# Mutating a minibinder against a Bacteroidales ECF sigma factor

The target is an RNA polymerase sigma-70 factor of the ECF subfamily from Bacteroidales, possibly a single domain of it.

Target sequence: MKAETFTSIVSQLRPRLLNLALQFNADFDIAEDAVQEALMRLWTAWEKLSEAKDAERLAIRLTKHACIDAYRKHQQTVELKDHTATINDDAIQEAELQNALEQVVATLPPAERRLWTMFSEAQMDSAQIAAATGIAIRSVSTMLSCARHHIVESLKKGGIL

Starting binder: SKKRKAMPEGFKKLAAVAKRYFKGRGRARFEFNYFLDKALADAVKASKKGEEKREEGIEKIRKVIEEFIDDEETAEEILEAAEIMVDAA

Modelled complex:
């Protein structure tokens, strides 16, 4: 894809990517850092992408991975400060993280899994999901928050975080 | 290529300077990025139409920066990064 198209896609995507990142980390600074990392990685793959929809799907995936990476690094820093920390510099390859994430998502309760997929893959916010499903927007938000907690906790138990 | 490195370098510098300036003000950082992204996309499109249009686009970017950032040194750092991105696109 052309370099000039990249800035246009970034301007369209950043609000959606930030909303996704805030579901992983409520801290705006951490969320913005994750989005920035995802956009940097998107540029690295840019010329191999053929359609805007492929770029959007990849950006969402990269944002989820960057959020999980940021969470893991935050946990390692806290462990070091407590003097009980073991420095763990294991780098998670994108393929390994994607496989682990897919396995954990498959363990979500069916209703939560459906909404998480609409949010993470179809780029729908809570209002769009509520409109599409007939579920109250407050319930959608709660279910997405529960799904996030389940995913993060499961990745921690699996040693990914 | 040099063009491939210029874009991520501009992105990286812009993000680092904004992170420093807006530390602890994540909502303000988001609002700034939101308007700056739009001005950047417009300036990239304008730059393909000629140098006069490029300068008009850069001036719009400058106005966005000045609305959010009072420190002249910080504003110039961001503008330089933004110009690198416009020229790399």
């Amino acid at each position: 894809m052309k370099a000039e198209t990249f800035t246009s896609i970034v301007s369209q995507l950043r609000p959606r990517l930030l909303n996704l990142a805030l579901q992983f980390n409520a801290d705006f600074d951490i969320a913005e850092d994750a989005v920035q990392e995802a956009l940097m990685r998107l540029w690295t793959a840019w010329e191999k992408l053929s359609e805007a929809k492929d770029a959007e799907r990849l950006a969402i995936r990269l944002t989820k991975h960057a959020c999980i990476d940021a969470y893991r690094k935050h946990q390692q820093t806290v462990e070091l400060k407590d003097h009980t920390a073991t420095i763990n510099d294991d780098a998670i390859q994108e393929a390994e993280l994607q496989n682990a994430l897919e396995q954990v998502v498959a363990t979500l309760p069916p209703a939560e899994r459906r909404l998480w997929t609409m949010f993470s893959e179809a780029q729908m916010d809570s209002a769009q999901i509520a409109a599409a499903t007939g579920i109250a927007i407050r319930s959608v938000s709660t279910m997405l928050s529960c799904a996030r907690h389940h995913i993060v906790e499961s990745l921690k138990k699996g040693g990914i975080l | 290529s040099k063009k491939r490195k210029a874009m991520p370098e501009g992105f990286k510098k812009l993000a680092a300077v904004a992170k420093r300036y807006f530390k602890g003000r994540g909502r303000a950082r988001f609002e700034f990025n939101y308007f700056l992204d739009k001005a950047l996309a417009d300036a990239v499109k304008a730059s393909k139409k000629g140098e006069e249009k490029r300068e008009e686009g850069i001036e719009k970017i400058r106005k966005v920066i000045e609305e959010f950032i009072d420190d002249e040194e910080t504003a110039e750092e961001i503008l330089e990064a933004a110009e690198i991105m416009v020229d790399a696109a």

All structures and outcomes here are computed predictions, and none has been checked by experiment.

## Trial 1: F22K

Predicted affinity falls sharply with F22K, so the starting design remains the parent. Binder Phe22, in helix 1, only grazes target Asp29, and the lysine variant cannot be placed reliably on the target. So faint a contact does not explain the loss; the ring may instead support the binder's own fold.

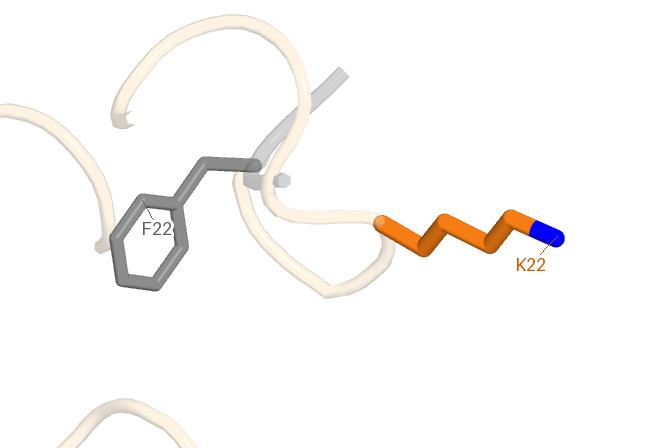
F22K laid onto the parent's pose, with the old side chain gray and the new one orange; target residues, blue in close-ups, are too distant to appear here. Only one of the repeated predictions is pictured each time, with dashes for its possible hydrogen bonds; the discussion ignores those that don't recur across predictions.

## Trial 2: R4K + A88R

R4K + A88R is predicted to be neutral and is not kept. In binder helix 1, Lys4 preserves the backbone hydrogen bond to target Trp43 but loses arginine's salt bridge to Glu47 and hydrogen bond to the Thr44 backbone. It rests against Trp43 and Glu47 instead, which may compensate. In helix 4, Ala88 only brushes target Ala3, and Arg88 finds no lasting partner.

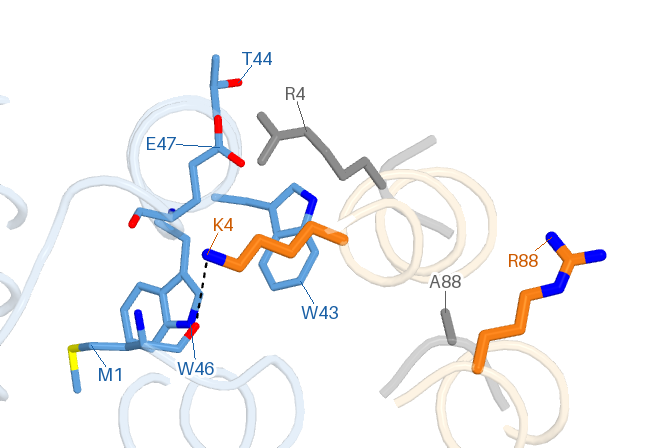
R4K + A88R, with target Met1, Trp43, Thr44, Trp46 and Glu47.

## Trial 3: F11M

F11M scores above the parent and is carried forward. Binder Phe11, in helix 1, lies against target Phe6, Val10 and Met40, whereas Met11 exchanges Val10 for Leu39. A flexible, unbranched side chain probably follows this hydrophobic surface better than a rigid ring does.

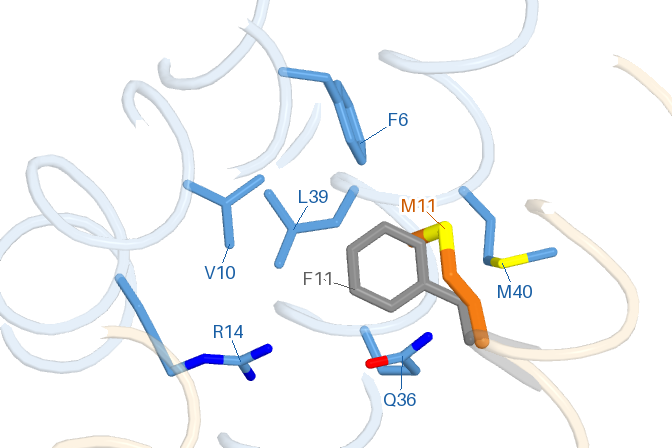
F11M among target Phe6, Val10, Leu39 and Met40.

## Trial 4: M11L

M11L is predicted to be deleterious, so Met11 stays. Binder Leu11 still meets target Phe6 and Met40 and adds a backbone hydrogen bond to Gln36, but it loses Leu39. Both side chains are hydrophobic, which suggests that shape and reach matter here.

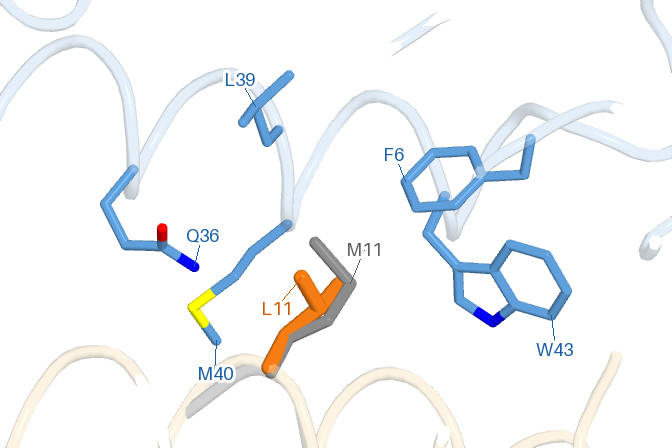
M11L near target Phe6, Gln36, Leu39 and Met40, with the old binder laid onto the new pose.

## Trial 5: K19H + R29K

K19H + R29K scores far below the parent and is dropped. In binder helix 1, His19 offers target Asp33 a hydrogen bond where Lys19 makes a salt bridge. In helix 2, Lys29 keeps arginine's contacts with target Glu32 and Asp33 and also pairs with Asp29, but the pose shifts. A mostly uncharged histidine may suit this acidic patch poorly, though either mutation could be responsible.

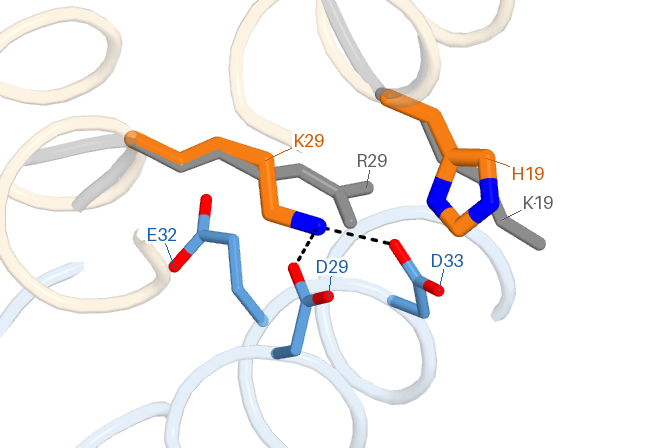
K19H + R29K beside target Asp29, Glu32 and Asp33, with the old binder laid onto the new pose.

## Trial 6: F30Y + Y34R

With F30Y + Y34R, predicted affinity rises, and both helix 2 mutations join the parent. Binder Tyr30 retains phenylalanine's contacts with target Pro15 and Leu18 and extends to Arg14, Phe28 and Glu32. A hydroxyl-tipped ring plausibly suits this mix of nonpolar and charged neighbours. Binder Arg34 stays against target Pro15 and adds a hydrogen bond to the Phe119 backbone, so the gain cannot be assigned to either mutation alone.

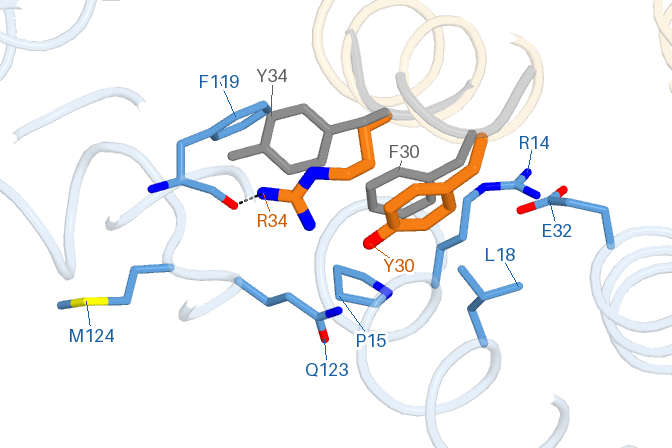
F30Y + Y34R near target Arg14, Pro15, Leu18, Glu32 and Phe119, with the old binder laid onto the new pose.

## Trial 7: K63E

K63E leaves predicted affinity about the same, and the parent stands. Neither lysine nor glutamate at this helix 3 position engages the target steadily, which probably explains why the charge reversal is tolerated.

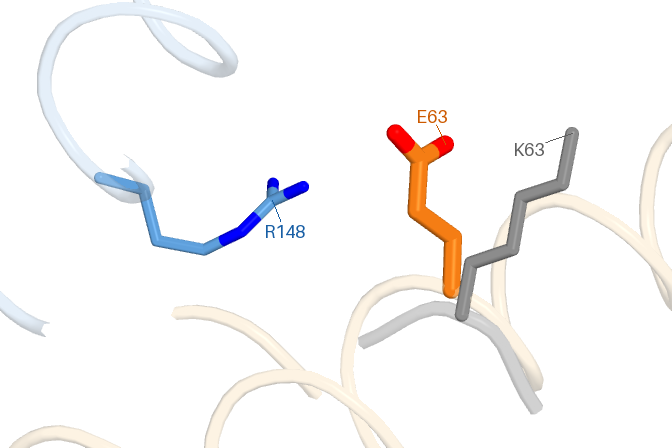
K63E, with target Arg148.

## Trial 8: G26D + R27L

Predicted affinity falls with G26D + R27L, and neither is kept. Early in binder helix 2, Gly26 skims target Phe28 and Asp29; Asp26 leans on Phe28 but puts a negative charge beside Asp29. Binder Leu27 trades arginine's contact with target Phe28 and hydrogen bond to Gln98 for a hydrophobic patch that includes Leu97, Leu101 and Leu155. Meanwhile, binder Tyr30 loses target Arg14, Pro15 and Glu32. Repulsion and these losses may outweigh the new nonpolar contacts.

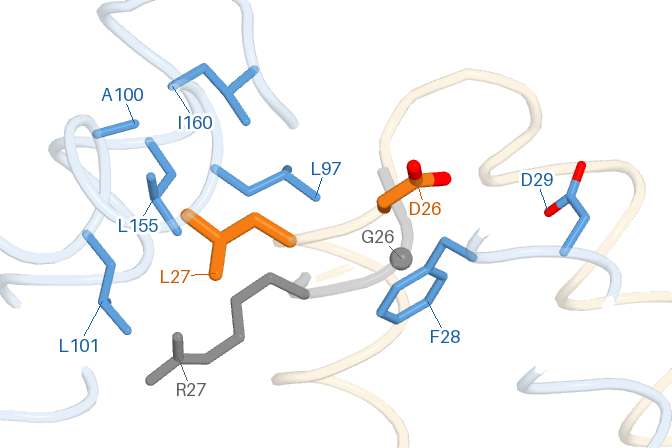
G26D + R27L, with target Phe28, Asp29, Leu97, Leu101 and Leu155.

## Trial 9: A41M

A41M scores about level with the parent and is set aside. In binder helix 2, Ala41 touches target Thr7, and Met41 reaches Ser8 as well. These small polar residues probably offer methionine little nonpolar surface to bury.

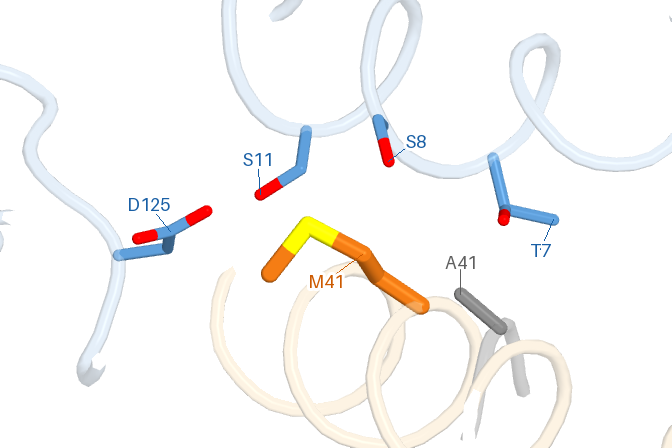
A41M, with target Thr7, Ser8, Ser11 and Asp125.

## Trial 10: M11Y + R29L

M11Y + R29L is predicted to be strongly deleterious and is discarded. Binder Tyr11 meets target Phe6 and Val10, giving up Leu39 and Met40. Binder Leu29 still touches target Glu32 but cannot form arginine's salt bridge with Asp33. The pose shifts, and binder Asp37 no longer lies against target Arg14. With both the hydrophobic and acidic patches disturbed, each mutation's share is unknown.

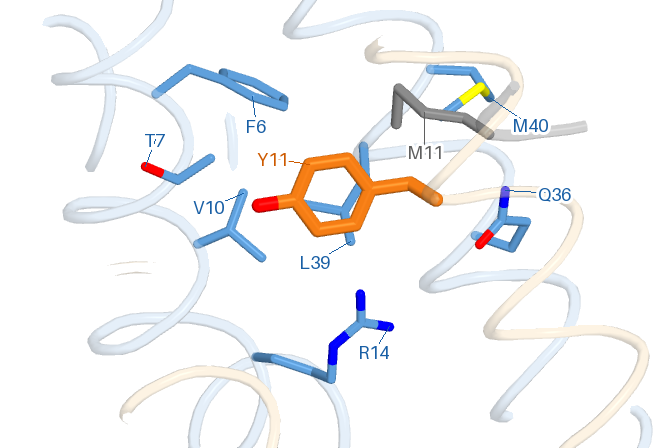
M11Y among target Phe6, Val10, Leu39 and Met40.

## Trial 11: P8M + F68D

P8M + F68D is predicted to be beneficial and becomes the parent. In binder helix 1, Pro8 touches target Trp43, while Met8 covers Met40 too. In helix 3, Asp68 gives up the contacts of Phe68 with target Arg148 and Val152. The pose shifts: binder Arg4 and Met11 settle against target Trp43, and binder Arg29 hydrogen-bonds to the backbone of target Asp29. Closer packing around Trp43 is a plausible cause, but neither mutation is tested alone.

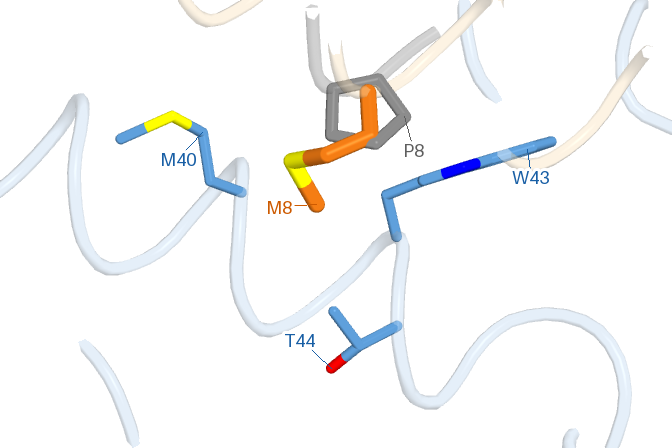
P8M beside target Met40, Trp43 and Thr44.

## Trial 12: K12Q + K38L

Predicted affinity holds steady with K12Q + K38L, so the parent is unchanged. In binder helix 1, Gln12 sits more firmly on target Met40 than lysine does, while position 38 in helix 2 only grazes target Ser11 either way. Binder Arg29 loses its salt bridge to target Asp29 without an evident net cost.

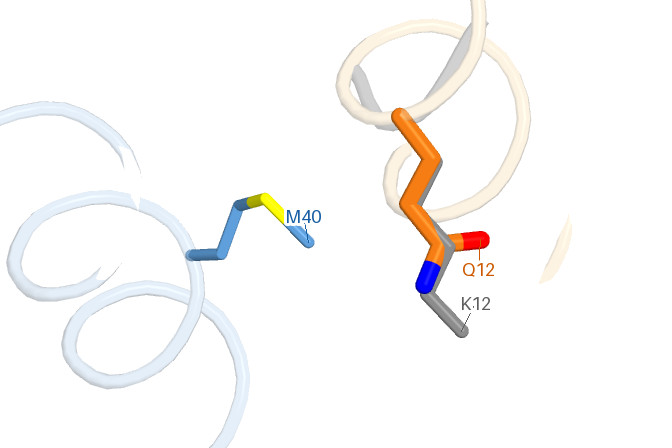
K12Q beside target Met40.

## Trial 13: M11Y + Y30F

M11Y + Y30F scores below the parent and is dropped. This time binder Tyr11 keeps target Phe6, Leu39 and Met40 but loses Trp43. Without the hydroxyl, binder Phe30 holds target Arg14, Pro15 and Leu18 but loses Phe28 and Glu32. The result fits a preference for both Met11 and Tyr30 without separating them.

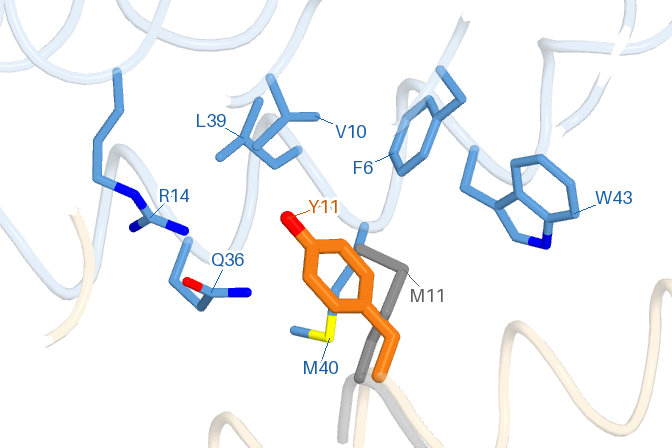
M11Y among target Phe6, Leu39, Met40 and Trp43.

## Trial 14: M8L + A41K

The prediction for M8L + A41K is neutral, and the parent stays. Binder Leu8 covers target Met40 and Trp43 as methionine does and adds Thr44, while binder Arg4 loses its hydrogen bond to the backbone of that threonine. Binder Lys41 keeps target Thr7 and adds Ser8. Both positions appear to allow some variety.

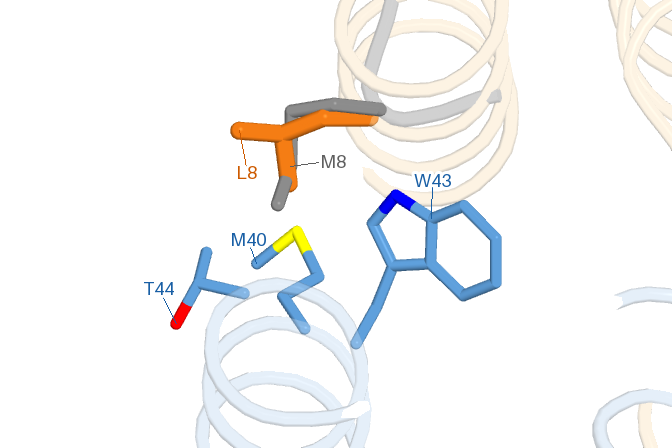
M8L beside target Met40, Trp43 and Thr44.

## Trial 15: D37V + A41L

With D37V + A41L, predicted affinity falls steeply, and the pair is rejected. In binder helix 2, Asp37 touches target Ser11 and forms a salt bridge with Arg14, whereas Val37 meets only Val10 and Ser11. Binder Tyr30 also loses target Arg14, Pro15 and Glu32. Binder Leu41 contacts target Thr7 and Ser8, like the tolerated methionine and lysine, so losing Asp37 is the likelier cause, though it is not isolated.

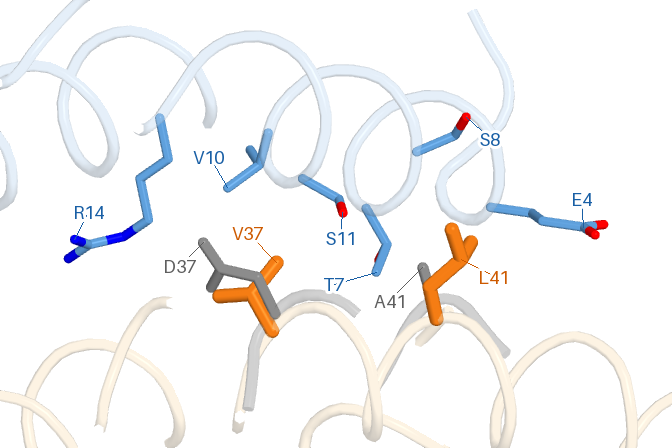
D37V + A41L, with target Thr7, Ser8, Val10, Ser11 and Arg14.

## Final design: P8M + F11M + F30Y + Y34R + F68D

The best design comes from trial 11. Its predicted affinity is far above that of the start, and its interface is modelled with confidence.

Final binder: SKKRKAMMEGMKKLAAVAKRYFKGRGRARYEFNRFLDKALADAVKASKKGEEKREEGIEKIRKVIEEDIDDEETAEEILEAAEIMVDAA

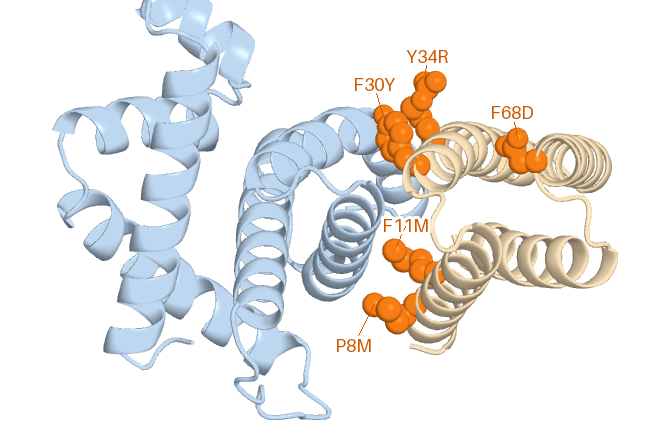
The final complex, with the target pale blue, the binder pale orange and side chains that differ from the start as orange spheres.

## What the predictions favor

Against target Phe6, Leu39, Met40 and Trp43, the predictions favor adaptable hydrophobic side chains on binder helix 1. Methionine outperforms phenylalanine and leucine at position 11, while either methionine or leucine appears to serve at position 8.

Elsewhere they favor complementary charges: binder Lys19 and Arg29 facing the acidic patch of target Asp29, Glu32 and Asp33, and binder Asp37 facing target Arg14. Binder Tyr30 spans target Arg14, Pro15, Leu18, Phe28 and Glu32, with binder Arg34 alongside on Pro15. These preferences rest on paired mutations and are less certain individually.

The predictions disfavor replacing binder Phe22 with lysine. They also disfavor designs that put tyrosine at position 11, an acid beside target Asp29, or a nonpolar residue in place of binder Arg29 or Asp37. Extra contacts alone do not ensure a predicted gain, as the larger side chains at position 41 show.